# Side-chain swaps in a minibinder for polyhydroxyalkanoic acid synthase

The target is polyhydroxyalkanoic acid synthase.

Target sequence: MSSIDIRHDHSRTPAQARAAIEDAARKLTDRYGIASHWEGDTLRIARAGVDGAINLLPQQVQVTAELGFLLSAMQPMVESEIRRLLAEKLA

Starting binder: MAKLKGMSRRERRRERRRRRRRERRRRREVRRLSKIAYADLIELARKLGAPSLARMFKREARKPASEEALGIAIIGVLFLQITYELRKMQ

Modelled complex:
């Protein structure tokens, strides 16, 4: 249970969704100095302690991350709150 | 090709000082980035109309900074920023 798997359904074109991901990734580079790179339809993000990915799916953006064991007890509350927000806003 | 180096007491002391300096710099950087990340999370939560999420991020921001917590916060910023960008395209 040391992982995040959050999904956001959307009705955008693949090009629009990719642009949104790239704009967010640019913010990460500019503000946090974190490099990213595309592997097909997946944007990879790697830094110490976190191995993250953003998967561009037909009607969904999926964010996954592998976390350290000590953080797993706190991660479910953050993930649950984000999922609840997305469910409310997409309904 | 690296050769094995014998280290004198003076060399070990200098290496320990250098290591401690690097650790202090990294801790300061982690604290700095954590402040920025949680500010971003709170702002994005507000822009997305989720004040309860913003309050949760405020609580998390008061906890001691760590590399792992920073990584989670940055993933959160990324996800919420993407969500915000997708909504702007409506």
């Amino acid at each position: 249970m040391s992982s995040i798997d959050i999904r956001h359904d959307h009705s955008r074109t693949p090009a629009q969704a990719r642009a949104a991901i790239e704009d967010a990734a640019r913010k990460l580079t500019d503000r946090y100095g974190i490099a990213s790179h595309w592997e097909g339809d997946t944007l990879r993000i790697a830094r110490a302690g976190v191995d993250g990915a953003i998967n561009l799916l037909p009607q969904q953006v999926q964010v996954t991350a592998e976390l350290g064991f000590l953080l797993s007890a706190m991660q479910p509350m953050v993930e649950s709150e984000i999922r609840r927000l997305l469910a409310e806003k997409l309904a | 090709m690296a050769k094995l180096k014998g280290m004198s007491r003076r060399e070990r002391r200098r290496e320990r000082r250098r290591r401690r300096r690097r650790e202090r710099r990294r801790r300061r950087e982690v604290r700095r980035l954590s402040k920025i990340a949680y500010a971003d999370l709170i702002e994005l939560a507000r822009k997305l109309g989720a004040p309860s999420l913003a309050r949760m991020f405020k609580r998390e921001a008061r906890k001691p900074a760590s590399e792992e917590a920073l990584g989670i916060a940055i993933i959160g910023v990324l996800f919420l920023q993407i969500t915000y960008e997708l909504r702007k395209m409506q």

Every structure and every effect on binding described here comes from computation, not experiment.

## Mutant 1: G71N

If G71N is introduced, binding is predicted to improve. Gly71, in the binder's third helix, only grazes the target's Arg47 and Val50. Asn71 rests against both and hydrogen-bonds to Arg47, so the gain likely comes from filling space with a suitable polar group. This mutant becomes the template, the best design so far and the basis for further swaps.

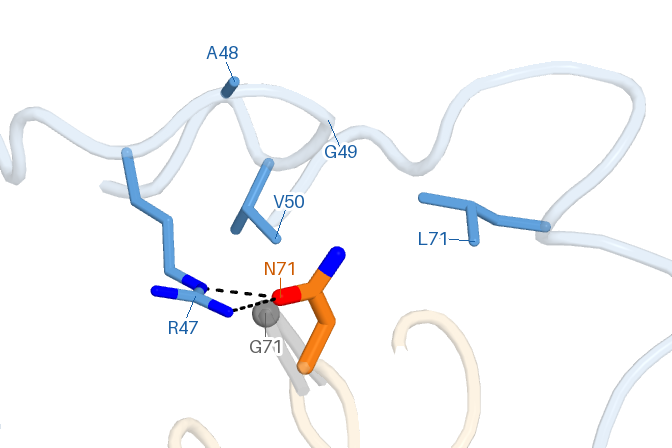
G71N beside the target's Arg47 and Val50, with the old side chain gray, the new one orange and target residues blue. Each close-up shows one of several predicted models, with close polar atoms joined by dashes; the text follows the consensus of the predictions, so the two can differ.

## Mutant 2: A69T and Q81R

Relative to the template, A69T with Q81R makes a poorer predicted binder. Position 69 just brushes the target's Met74 either way. In helix 3, Arg81 keeps Gln81's contacts with the target's Ala24 and Lys27 but loses the hydrogen bond to Lys27. A positive charge beside that lysine may be unwelcome, though the swap is not tested alone.

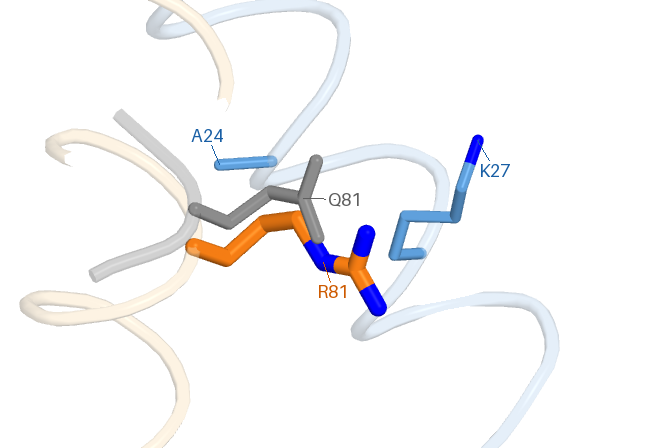
Q81R with the target's Ala24 and Lys27.

## Mutant 3: F57L and E60Y

My read on F57L with E60Y: no real difference in predicted affinity. Neither Phe57 nor Leu57, in helix 2, holds a steady target contact. Tyr60 reaches the target's Met77, which Glu60 does not, but the extra contact brings no net gain. The template stays.

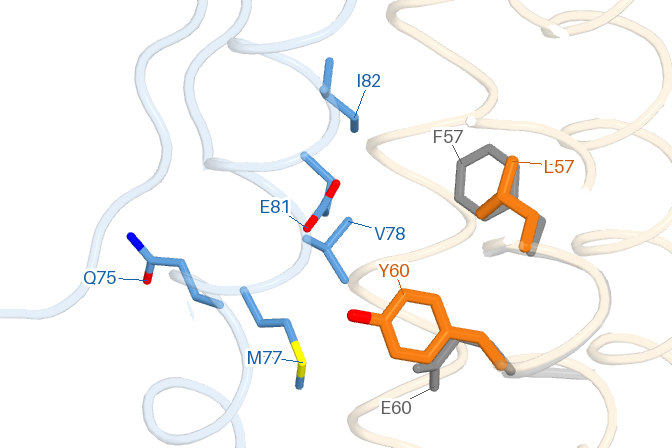
E60Y and F57L near the target's Met77, Val78 and Glu81.

## Mutant 4: I36L and L78I

The pair I36L and L78I underperforms the template in predicted binding. In helix 1, Leu36 gives up contact with the target's Arg31 but adds a backbone hydrogen bond to its Tyr32. Ile78, like Leu78, meets the target's Leu28, Ile45 and Ile54, yet the binder's nearby Ile74 loses the target's Leu28 and Tyr32. Both swaps preserve hydrophobicity, which suggests that shape matters too.

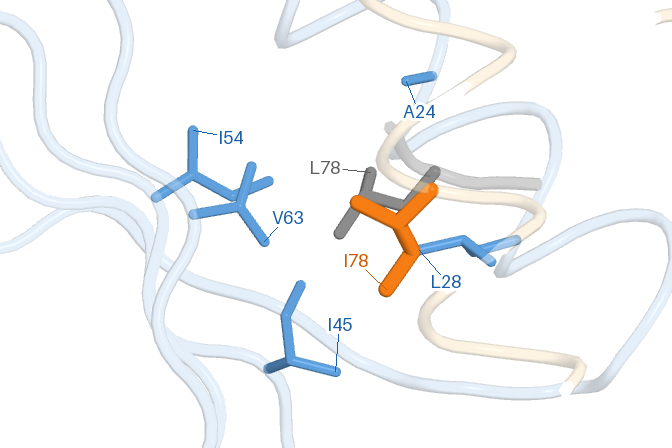
L78I among the target's Leu28, Ile45 and Ile54.

## Mutant 5: L48S and Q90Y

The binder bearing L48S and Q90Y is expected to hold the target about as well as the template. Ser48 in helix 1 picks up the target's Leu85, while the terminal Tyr90 has less contact with the target's Arg12 than Gln90 does. The changes may offset each other or matter little, and neither is kept.

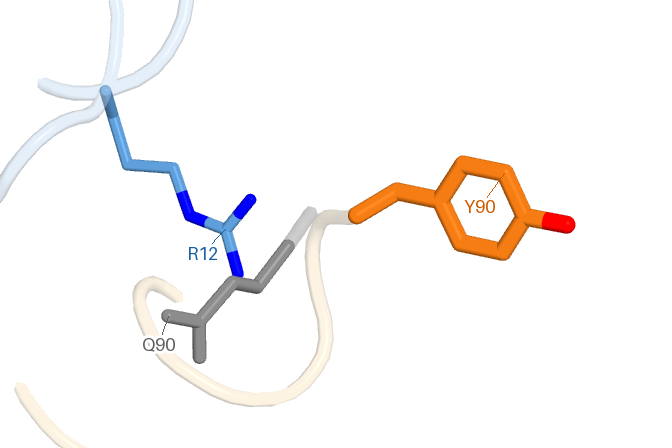
Q90Y beside the target's Arg12.

## Mutant 6: M56D and N71A

If M56D and N71A go in together, modelled binding weakens. Met56 in helix 2 lies against the target's Met77 and Glu81; Asp56 loses the former and brings a negative charge close to the latter. Ala71 cannot make asparagine's hydrogen bond to the target's Arg47. Either swap could explain the loss.

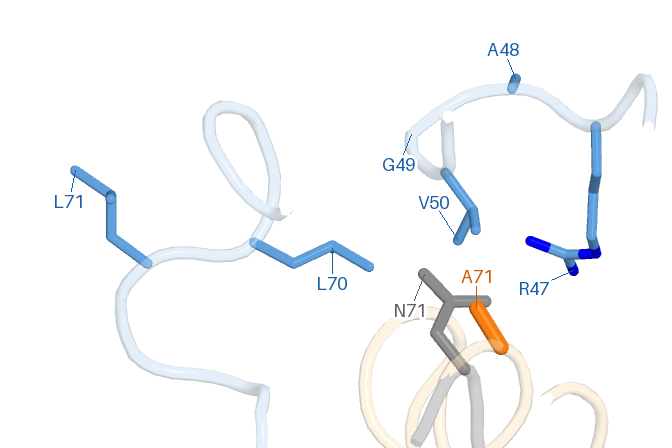
N71A near the target's Arg47 and Val50.

## Mutant 7: I75F

Compared with the template, I75F gives a weaker predicted binder. Ile75 in helix 3 sits against the target's Val50 and Ala65, and Phe75 also reaches its Ile45 and Gly52. The wider contact does not explain the loss, but the ring may be too bulky for this site.

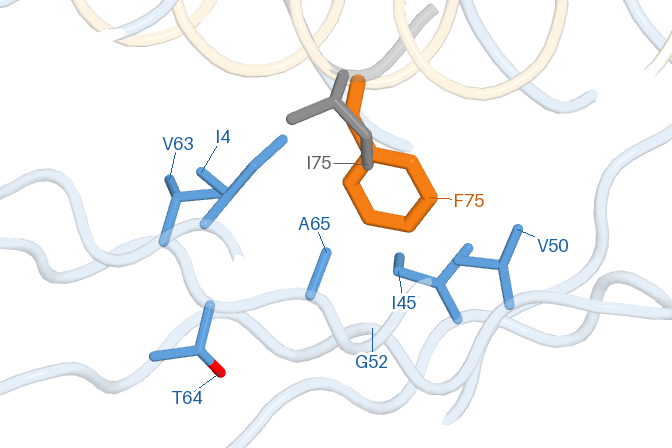
I75F among the target's Ile45, Val50, Gly52 and Ala65.

## Mutant 8: M56Q and T83V

For M56Q with T83V, the forecast is a gain in affinity. Gln56 trades contact with the target's Met77 for a hydrogen bond to its Glu81; a neutral amide can donate to a carboxylate that would repel aspartate. Val83 in helix 3 meets the target's His8, as Thr83 does. The credit cannot be divided, and both swaps enter the template.

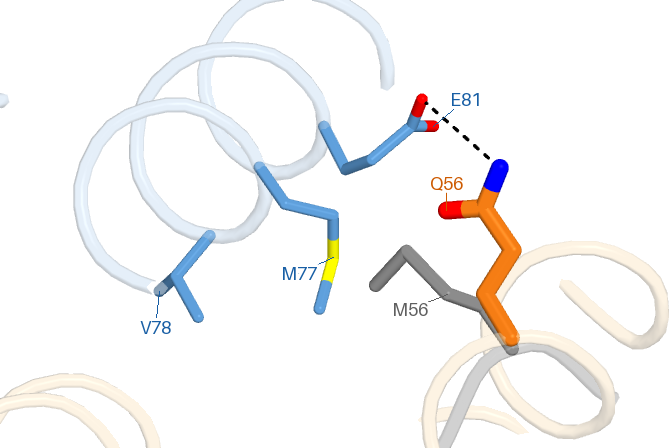
M56Q with the target's Met77, Val78 and Glu81.

## Mutant 9: P64S and I72A

The P64S and I72A combination falls behind the template in computed binding. Loop position 64 has no lasting target contact with either residue. Ile72 in helix 3 spans the target's Leu67, Met74, Gln75 and Val78, whereas Ala72 only skims its Leu70. Lost hydrophobic packing is the likelier cause, although removing a proline could also loosen the loop.

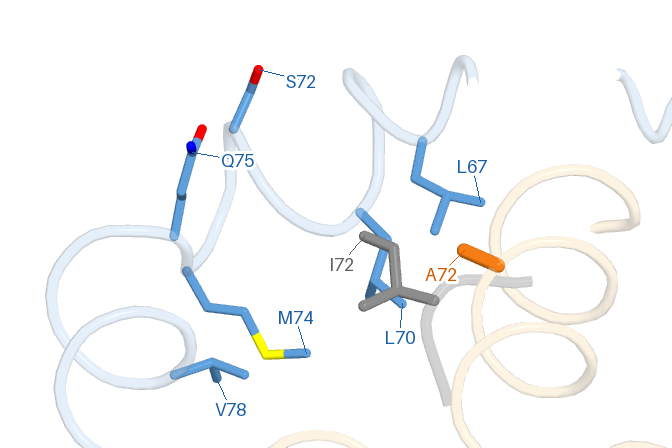
I72A near the target's Leu67, Leu70, Met74, Gln75 and Val78.

## Mutant 10: D40E and L78Q

A binder carrying D40E and L78Q is predicted to bind far worse than the template. It cannot be placed reliably, so only the old contacts guide us. Asp40 in helix 1 forms salt bridges with the target's Lys27 and Arg31 and a hydrogen bond with its Tyr32, an arrangement that longer glutamate might upset. Gln78 would put a polar amide in leucine's hydrophobic pocket.

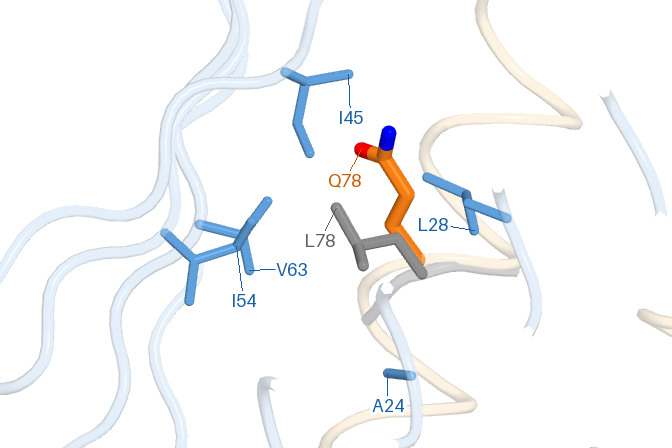
L78Q, laid onto the earlier design's pose, among the target's Ala24, Leu28, Ile45 and Ile54.

## Mutant 11: Q56M and L70A

With Q56M and L70A introduced, predicted binding weakens sharply. Met56 touches the target's Met77, Val78 and Glu81 but forfeits the hydrogen bond to Glu81. Ala70 in helix 3 loses leucine's faint contact with the target's Arg47. The result fits a preference for glutamine at 56, though these contacts hardly account for so large a drop.

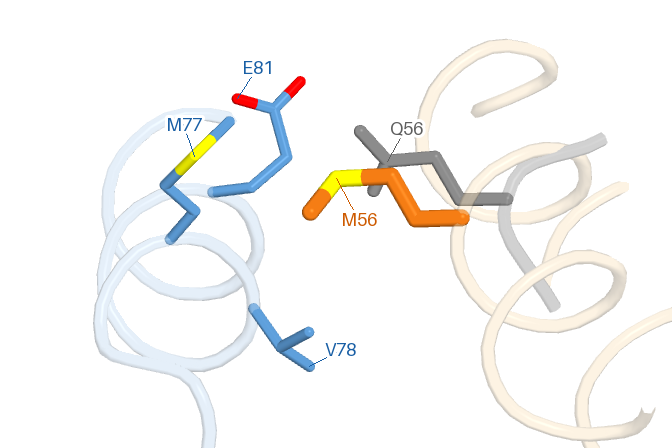
Q56M with the target's Met77, Val78 and Glu81.

## Mutant 12: N71R and V83M

Relative to the template, N71R with V83M makes a much poorer binder in the model. Arg71 hydrogen-bonds to the backbone of the target's Ala48 instead of to its Arg47, whose charge it shares. Met83 reaches beyond the target's His8 to its Leu86 and Leu90. Meanwhile the binder's Ile74 and Ile75 lose contacts, suggesting that the longer side chains unseat helix 3.

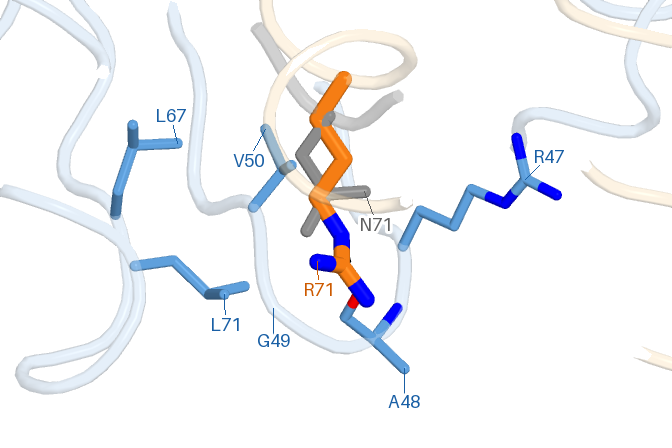
N71R near the target's Arg47, Ala48, Gly49 and Val50.

## Mutant 13: L41F

My read on L41F: predicted affinity stays about level. In helix 1, Leu41 grazes the target's Met74, and Phe41 grazes its Val78 and Ile82 instead. The binder's Asp40 loses its salt bridge to the target's Lys27 while other contacts form, perhaps in compensation. The template keeps leucine.

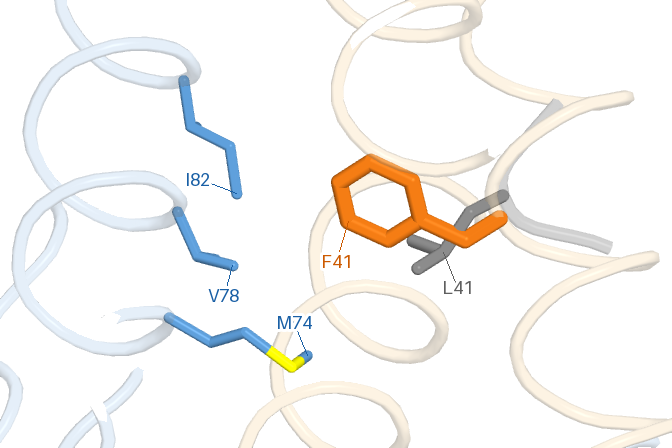
L41F near the target's Met74, Val78 and Ile82.

## Mutant 14: D40N and L41T

Together, D40N and L41T trail the template by a wide margin in predicted binding. Asn40 keeps the hydrogen bond to the target's Tyr32 but, being neutral, loses both salt bridges. Thr41 loses contact with the target. The missing charge is a plausible cause, though threonine, a poorer helix former than leucine, may contribute.

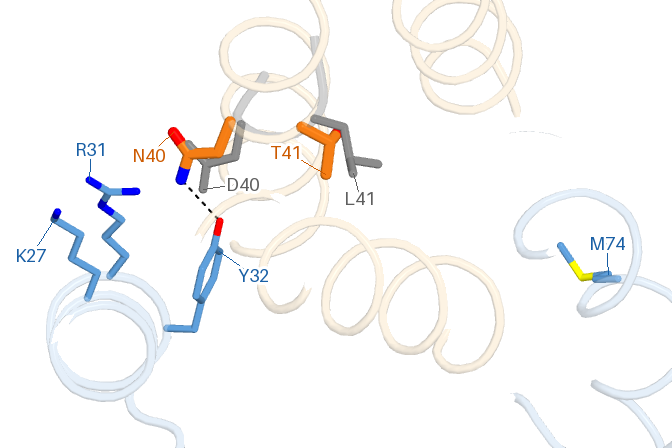
D40N and L41T with the target's Lys27, Arg31, Tyr32 and Met74.

## Mutant 15: I36K and E68Y

The binder bearing I36K and E68Y is expected to stick about as well as the template. Lys36 keeps isoleucine's contacts with the target's Arg31 and Tyr32 and adds hydrogen bonds involving the backbone. In helix 3, Glu68 only brushes the target's Leu70 and Leu71, while Tyr68 lies against both and its Leu67, and hydrogen-bonds to its Ser2. Losing the bridge between the binder's Asp40 and the target's Lys27 may offset these additions. Neither swap is kept.

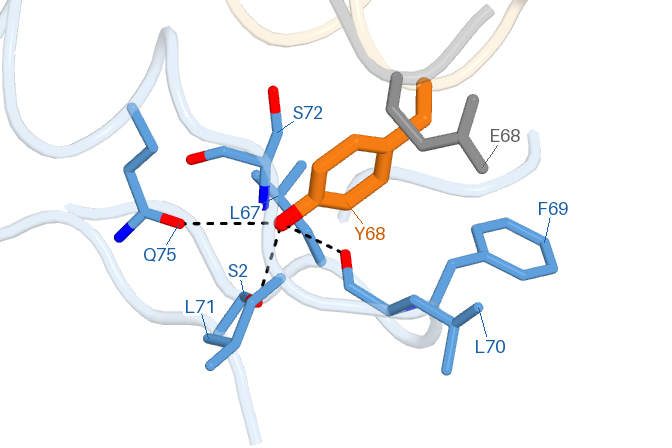
E68Y with the target's Ser2, Leu67, Leu70 and Leu71.

## Mutant 16: A37R and A69E

If A37R and A69E are introduced, binding is predicted to weaken greatly. No dependable complex emerges. In the template, Ala37 in helix 1 sits against the target's Tyr32, and Ala69 in helix 3 skims its Ser72 and Met74. Large, charged side chains may not fit at one or both sites.

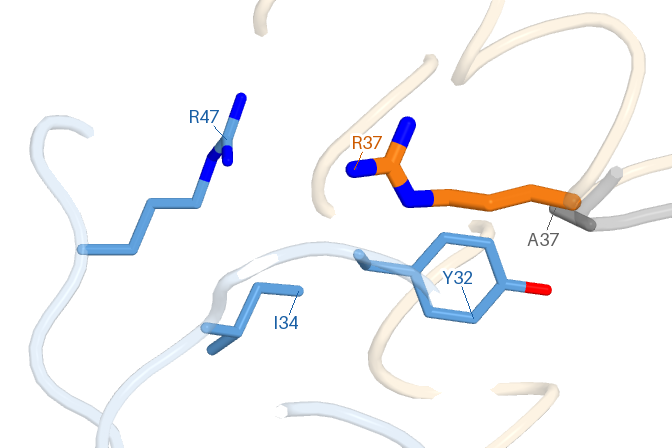
A37R near the target's Tyr32, Ile34 and Arg47.

## Mutant 17: V77Q and M89Q

Relative to the template, V77Q with M89Q makes a better predicted binder. In helix 3, Gln77 settles against the target's Tyr32, which Val77 only grazes. Near the binder's end, Gln89 gives up methionine's contacts with the target's Ala19 and Ala20 but forms backbone-mediated hydrogen bonds with its Arg12 and Gln16. Polar partners may suit these sites, though either swap could supply the gain. Both are kept.

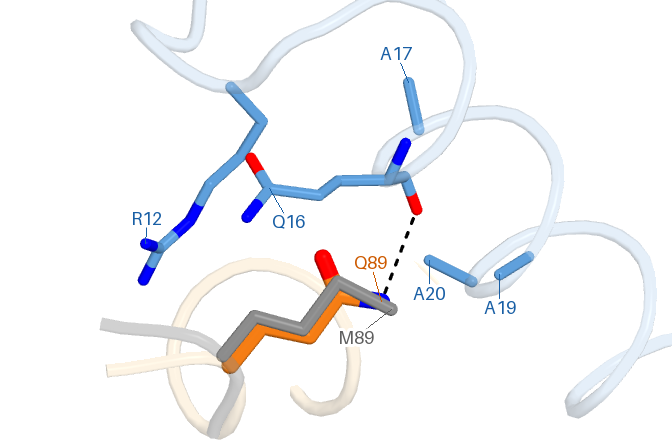
M89Q with the target's Arg12, Gln16, Ala19 and Ala20.

## What this target wants from a binder

Mutant 17 is the best design overall. It carries M56Q, G71N, V77Q, T83V and M89Q, and is predicted to bind far better than the starting design, with a confidently modelled interface.

Final binder: MAKLKGMSRRERRRERRRRRRRERRRRREVRRLSKIAYADLIELARKLGAPSLARQFKREARKPASEEALNIAIIGQLFLQIVYELRKQQ

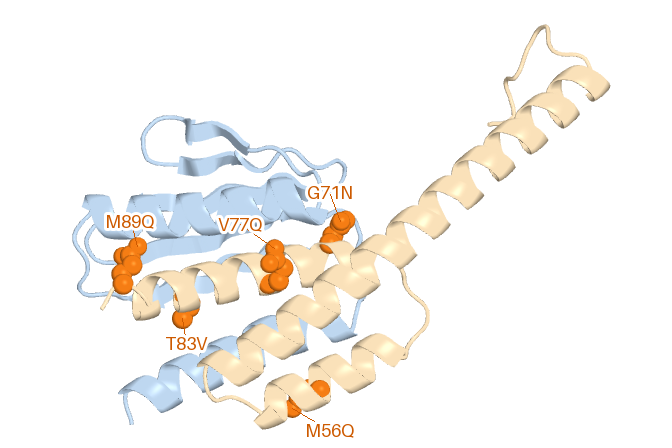
The final complex, with the target pale blue, the binder pale orange and side chains that differ from the start as orange spheres.

The predictions favor a well-fitted hydrophobic face on the binder's third helix: Ile72 against the target's Met74 and Val78, Ile75 against its Val50 and Ala65, and Leu78 among its Leu28, Ile45 and Ile54. The binder's Ile74, Phe79, Ile82 and Leu86 also carry the interface, though none is swapped here.

Around that face, they favor neutral amides: Asn71 for the target's Arg47, Gln56 for its Glu81, Gln81 for its Lys27, Gln77 against its Tyr32 and Gln89 by its Arg12 and Gln16. They also favor the binder's Asp40 opposite the target's Lys27 and Arg31, alanine at binder positions 37 and 69, and valine at 83.

They argue against a ring at binder position 75, a small residue at 72, a polar one at 78, and like charges brought up to the target's Lys27, Arg47 or Glu81. Only the preferences for Asn71 over glycine and Ile75 over phenylalanine rest on single swaps; the rest are inferred from pairs. Added contacts alone, as at binder positions 60 and 68, are no sure route to better predicted binding.